User: The target is the mannitol-specific phosphotransferase enzyme IIA component from Helcococcus.

Target sequence: MSKISVEKENIFLNLSKVTKEEAIRMAGNKLLEAGYVADGYVESMLYRENIMSTYMGSGVALPHGDRESEQLIIESGIVFLQFKEGIDFGDGNIAEIVIASSGKGNNHLKILASLATLLKRDEILNTFTSSNSVDEIYEILRNNIK

Starting minibinder: MSEFEKRVEEMRRIVEENVSGELGEILKEHVKKLAEKTDEESRKEEARKILDELEKNVDKLSRDSSDLFGLARILGYD

The predicted pose of the binder on its target:
């Protein structure tokens, strides 16, 4: 029941550079299209980013909605976007990887904790930024997000 | 206020408001030690300890504490 959806169809590689707002909207619309969230979640992600950036360091940002948007989450899941040219998240923070999430209940913490742990490993970071293989990214994510 | 100071203050607030019991006291002490560091290497070292503590205790945390992971990660690994 409390599964976190990781699907190949939600992994998008080699995306063209856009603004931060455009990247977050793109990722949020993918969550909507996947059926993971209801209308309004994209706007909550933008609001949440403006309170305190979801940039996590080492080229990775983890956009998600604010606490009050949890009621808009239908299913826990992630969308992985790779911007090899980087997205400017402000203050010199450049994100090559944008992983948007919908985490219902305890799944919110599990997603963030799993990714924070996984992203300590340089070989994972290098794979995420350089791979052209959806299967390769998928296998890493499905084995490490619990 | 610098970016470092803003992040540390946010960590302090989240721990104070959302983490109770023994873990809350442990995290408060770590955040205090982090706030006292003045050089980048010492700051990273303390932030990494905070992240390790969070990872060991995920089952004792609530959704309202989730931003601690990102804050500790960026301070320790960026």
């Amino acid at each position: 029941m409390s599964k976190i959806s990781v699907e190949k169809e939600n992994i998008f590689l080699n995306l063209s550079k856009v603004t931060k707002e455009e990247a977050i909207r793109m990722a949020g619309n993918k969550l909507l299209e996947a059926g993971y969230v209801a209308d309004g979640y994209v706007e909550s992600m933008l609001y949440r980013e403006n309170i305190m950036s979801t940039y996590m360091g080492s080229g990775v940002a983890l956009p998600h909605g604010d606490r009050e948007s949890e009621q808009l989450i239908i299913e826990s899941g992630i969308v992985f976007l790779q911007f090899k040219e980087g997205i400017d998240f402000g203050d010199g923070n450049i994100a090559e990887i944008v992983i948007a999430s919908s985490g219902k209940g305890n799944n919110h913490l599990k997603i963030l904790a799993s990714l924070a742990t996984l992203l300590k490993r340089d070989e994972i970071l290098n794979t995420f930024t350089s791979s052209n293989s959806v299967d390769e990214i998928y296998e890493i994510l499905r084995n490490n997000i619990k | 206020m610098s970016e470092f100071e803003k992040r540390v203050e946010e960590m302090r607030r989240i721990v104070e408001e959302n983490v109770s019991g023994e873990l809350g006291e442990i995290l408060k002490e770590h955040v205090k030690k982090l706030a006292e560091k003045t050089d980048e290497e010492s700051r990273k070292e303390e932030a990494r300890k905070i992240l390790d503590e969070l990872e060991k205790n995920v089952d004792k945390l609530s959704r309202d504490s989730s931003d601690l992971f990102g804050l500790a990660r960026i301070l320790g690994y960026d």

All structures and binding effects here are model predictions, so experiments might show something different.

The first step swaps D67N, I74M and Y77R in the binder's helix 4. D67 forms a salt bridge with target R48, I74 rests on target Y55, M56 and G57, and Y77 contacts target S58 and K120. Does this strengthen binding?

Reply: No, predicted binding gets much weaker. N67 hydrogen-bonds to target R48, M74 loses G57, and R77 gains a salt bridge with target D122. Binder R73 and D78 lose their hydrogen bonds to target S58. Loosening around that loop may outweigh the new charge pair, though no single swap can be blamed.

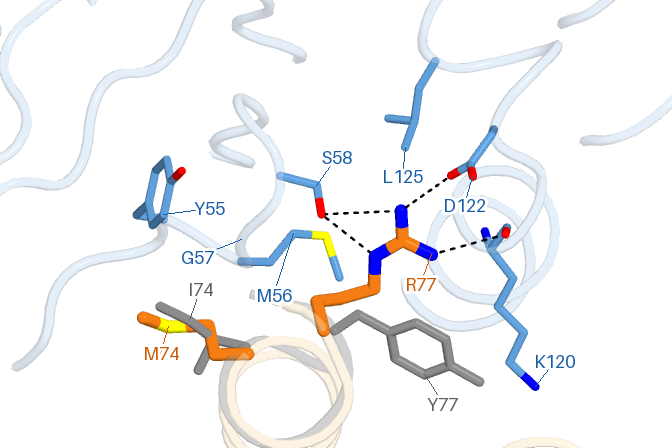
Y77R and I74M near target Y55, M56, G57, S58, K120 and D122, with old side chains gray, new ones orange and target residues blue. In every panel, a dashed line is a polar contact in that particular model; the text goes by what most predictions agree on, which may be fewer bonds.

User: Binder S62, in the loop before helix 4, grazes target L109. Say whether S62Y raises binding.

Reply: It doesn't; it lowers predicted binding sharply. No reliable bound arrangement emerges. Perhaps the loop cannot accommodate a large ring.

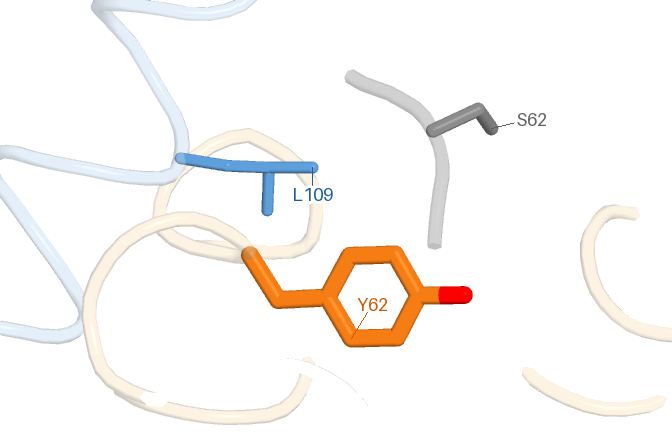
S62Y beside target L109, overlaid on the parent's pose.

User: Binder R63 hydrogen-bonds to target G103 and H108, S66 to H108, and D67 pairs with target R48. Would R63Q, S66T and D67K tighten or loosen the grip?

Reply: Loosen it greatly, the predictions say. The binder docks differently: Q63 finds no lasting partner, T66 brushes target K120, and K67 lies against target T117. Lysine would repel target R48, which may contribute to the move.

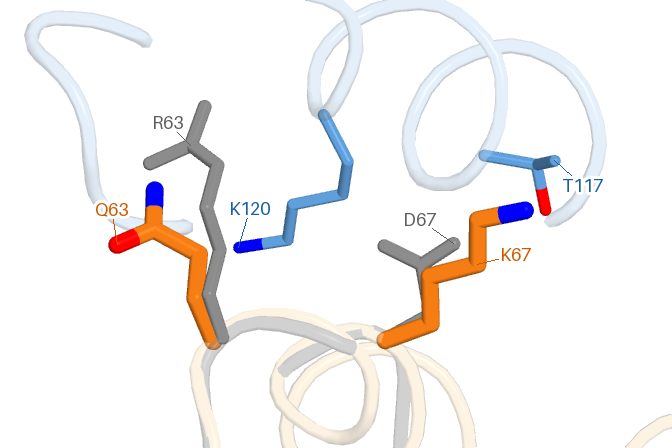
R63Q and D67K with target T117 and K120, the old binder overlaid on the new pose.

User: D52, in binder helix 3, forms a salt bridge with target K120. Indicate whether D52N raises, lowers or preserves binding.

Reply: It roughly preserves predicted binding. N52 hydrogen-bonds to the same lysine, suggesting the charge is dispensable. With no clear gain, the parent keeps D52.

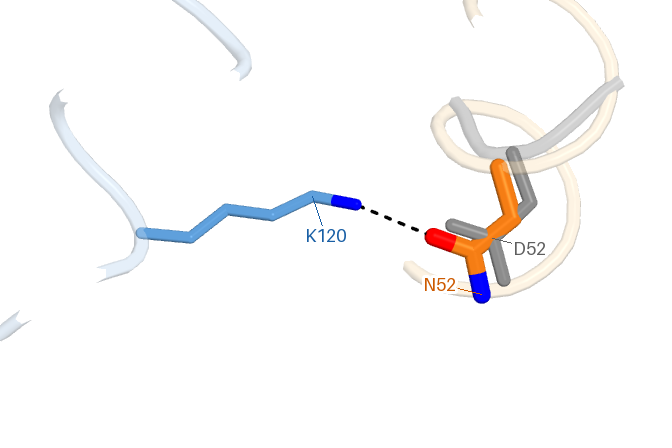
D52N beside target K120.

User: Binder L61, in the loop, skims target L109, D64 pairs with target R67, and Y77 contacts target S58 and K120. Do L61A, D64E and Y77R render the binder less effective?

Reply: Yes, far less effective in the prediction. The binder finds no convincing placement, so contacts cannot show which swap is responsible.

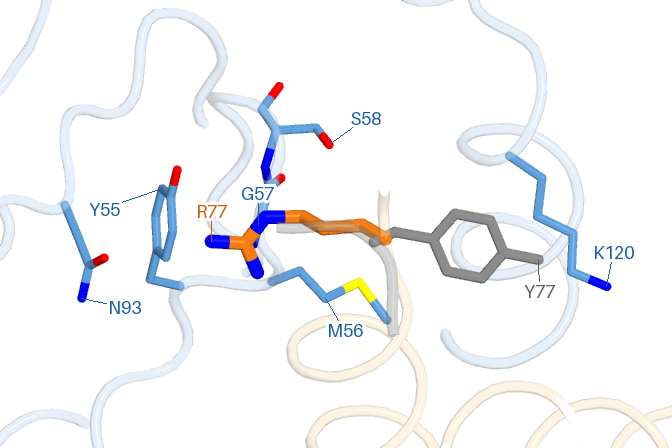
Y77R near target G57, S58 and K120, overlaid on the parent's pose.

User: Take L61I alone, replacing the binder leucine that skims target L109. What's the verdict: tighter, looser or the same?

Reply: Looser, as modelled. I61 packs against target L109 and binder F69 gains target L112, while binder I74 loses target G57. These contacts don't readily explain the drop; branching near the backbone may suit the loop poorly.

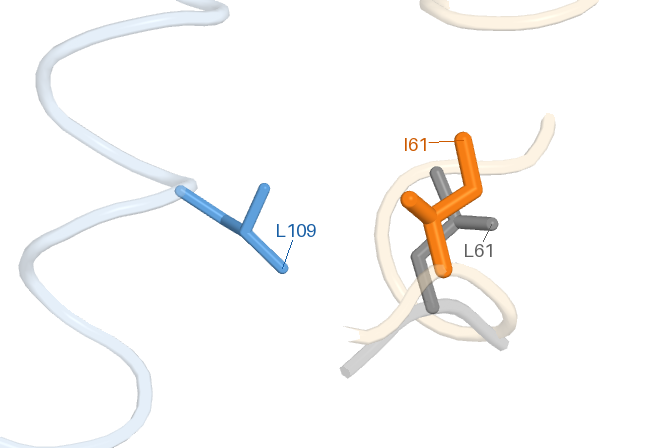
L61I beside target L109.

User: E10, in binder helix 1, lies on target M52. Binder E55 bonds to target T117 and K120, and R63 to target G103 and H108. Do E10M, E55H and R63Q strengthen binding?

Reply: No, computed binding gets weaker. M10 still meets M52, and H55 keeps T117 and adds target A113, but the K120 salt bridge goes. Q63 rests on target G105 and H108 without hydrogen bonds. The added packing may not repay the lost polar contacts.

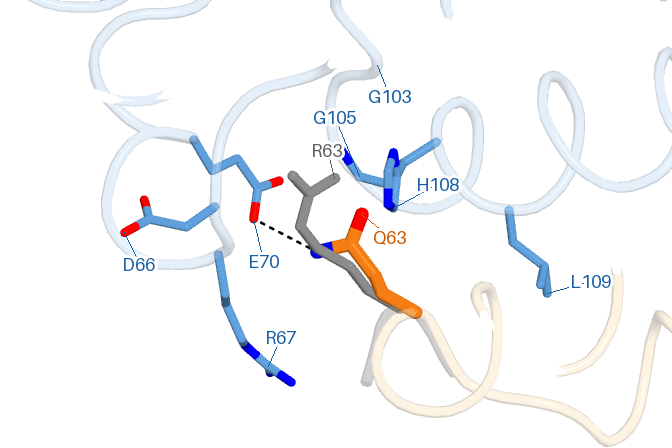
R63Q near target G103, G105 and H108.

User: Binder R63 both bonds to and packs against target H108, while Y77 contacts target S58 and K120. Say whether R63S with Y77F raises binding.

Reply: It doesn't; it lowers predicted binding. S63 only brushes target G105, N106 and L109. F77 keeps K120 but loses the backbone hydrogen bond to S58. Serine is probably too small to cover H108, though either swap could matter.

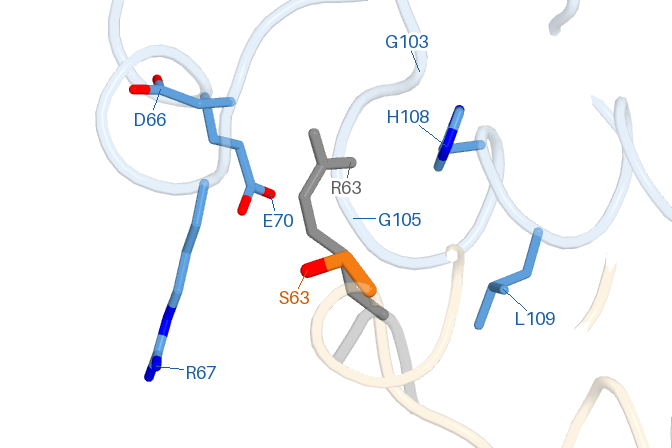
R63S near target G105, H108 and L109.

User: In binder helix 4, L71 rests on target M52, and R73 hydrogen-bonds to target S58 and the backbones of M56 and L119. Would L71I and R73Q tighten or loosen the grip?

Reply: They are expected to loosen it. I71 loses steady contact, and Q73 only grazes the arginine's partners. A long, positive side chain probably reaches those oxygen atoms better than glutamine, although L71I may share the cost.

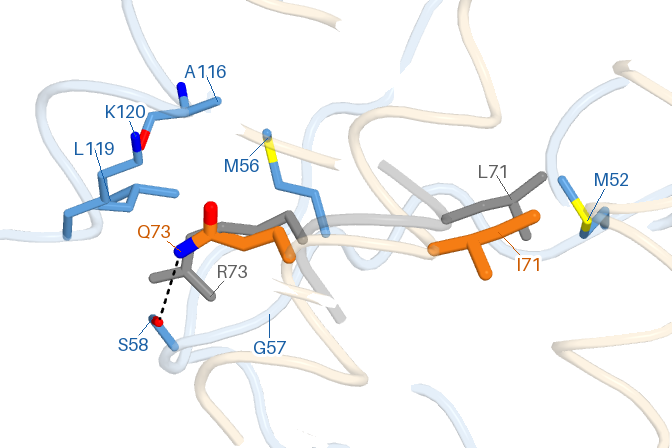
R73Q and L71I near target M52, M56, S58 and L119.

User: Binder L61 has just a light touch on target L109. Indicate whether L61W raises, lowers or preserves binding.

Reply: It lowers predicted binding greatly. No dependable docking appears. Since isoleucine also does worse, the loop may need leucine's particular shape.

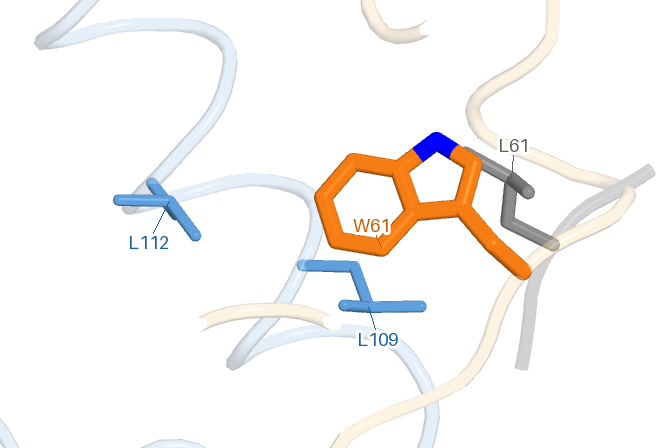
L61W near target L109 and L112, overlaid on the parent's pose.

User: D78, at the binder's tail, lies on target G57 and hydrogen-bonds to the S58 backbone. Does D78F render the binder less effective?

Reply: Yes, much less effective, by prediction. F78 covers G57 and S58 but loses the hydrogen bond. Binder R73 also loses its bond to S58, and binder I74 leaves target Y55. The ring probably disturbs a polar network around this target loop.

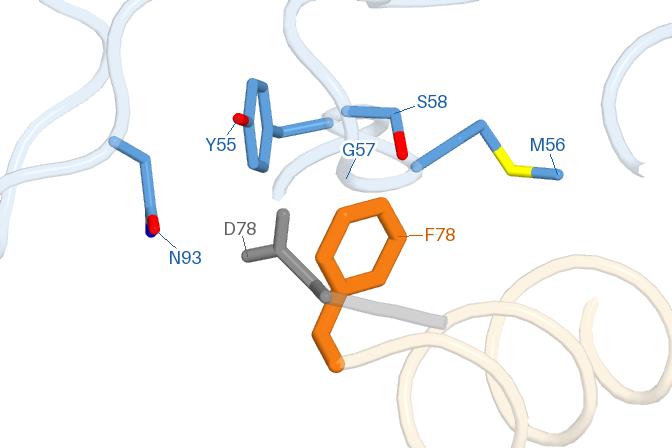
D78F near target Y55, G57 and S58.

User: Binder R73 bonds to target M56, S58 and L119. Give a verdict on R73K: tighter, looser or the same?

Reply: Tighter in the prediction, so this becomes the parent. K73 keeps the hydrogen bonds to S58 and the M56 backbone, and touches L119 without bonding to it. Lysine retains charge and much of the reach, but the contacts don't explain the gain.

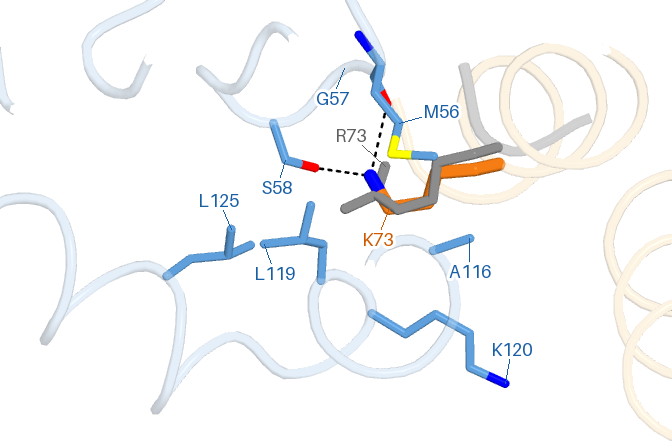
R73K near target M56, S58 and L119.

User: Binder L61 skims target L109, D64 pairs with target R67, and K73 bonds to target M56 and S58. Do L61G, D64S and K73S strengthen binding?

Reply: No, modelled binding gets far weaker. The binder has no trustworthy position on the target. Removing two charges and a loop leucine plausibly strips away several supports at once.

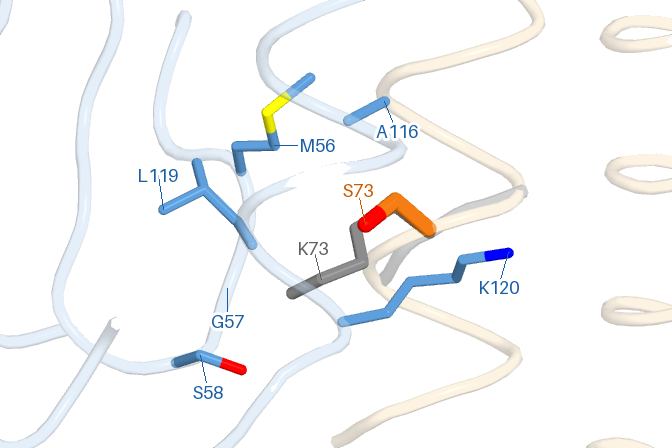
K73S near target M56, S58 and L119, overlaid on the parent's pose.

User: L51, in binder helix 3, rests on target K120. In this parent, binder R63 pairs with target E70 and contacts G103 and H108. Say whether L51F with R63W raises binding.

Reply: It does, as predicted, and both swaps enter the parent. F51 spreads over target A116, T117 and K120, while W63 lies against target D66, R67 and H108. Broad aromatic surfaces may more than replace the arginine's polar bonds, though neither swap is tried alone.

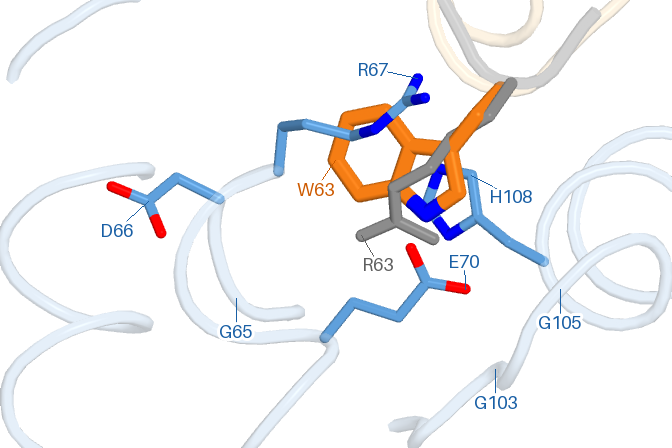
R63W near target D66, R67, E70 and H108.

User: V58, in binder helix 3, packs against target L109. Binder S66 touches L109 and bonds to target H108, and K73 bonds to target M56 and S58. Would V58I, S66G and K73R tighten or loosen the grip?

Reply: Tighten it, the predictions say, so all three carry forward. I58 stays on L109, G66 barely meets the target, and R73 regains the target's L119 backbone. Binder D67 adds a hydrogen bond to target H64. Glycine may let helix 4 settle better, but the credit is unresolved, especially as lysine beats arginine in the earlier single swap.

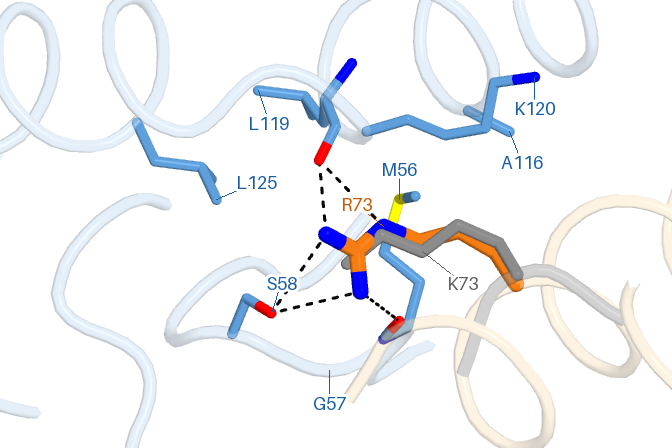
K73R near target M56, S58, A116 and L119.

User: Binder W63 covers target D66, R67 and H108, while binder G66 grazes target H108, L109 and L112. Indicate whether W63L with G66I raises, lowers or preserves binding.

Reply: It lowers predicted binding. L63 keeps only H108. I66 packs against target M56, L109 and L112, but binder D67 loses target H64. Losing the broad ring, crowding the helix, or both may outweigh the added packing.

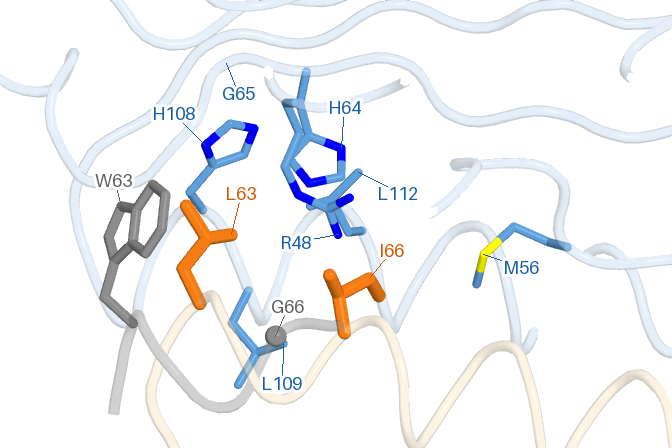
W63L and G66I near target M56, H64, H108, L109 and L112.

User: Which design is best overall, and what does this target want?

Reply: The best carries L51F, V58I, R63W and S66G, with arginine restored at 73. Its predicted binding is far better than the start's, and its interface is modelled with confidence.

Final sequence: MSEFEKRVEEMRRIVEENVSGELGEILKEHVKKLAEKTDEESRKEEARKIFDELEKNIDKLSWDSGDLFGLARILGYD

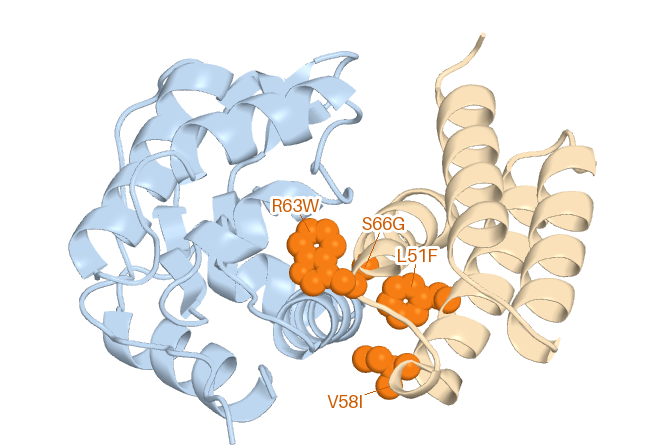
The final complex, with the target pale blue, the binder pale orange and side chains that differ from the start as orange spheres.

The predictions favor aromatic binder residues at 51, over target A116, T117 and K120, and at 63, over target R67 and H108, along with isoleucine at 58 and glycine at 66. These gains come in groups, so their individual value is uncertain. Binder I58, L61 and F69 gather around target L109, and I74 covers target Y55 through G57.

Around that packing, the favored designs keep acids on the binder: D64 for target R67, D67 for target R48, and E55 for target K120. The charge at 52 appears optional. Position 73 favors lysine or arginine reaching target S58 and the M56 backbone, with D78 bonding nearby.

The predictions argue against bulky rings at binder positions 61, 62 and 78, and against even isoleucine at 61. Combinations that shrink 63, remove the charge at 67 or 73, or replace Y77 also fare worse, even when they add contacts elsewhere.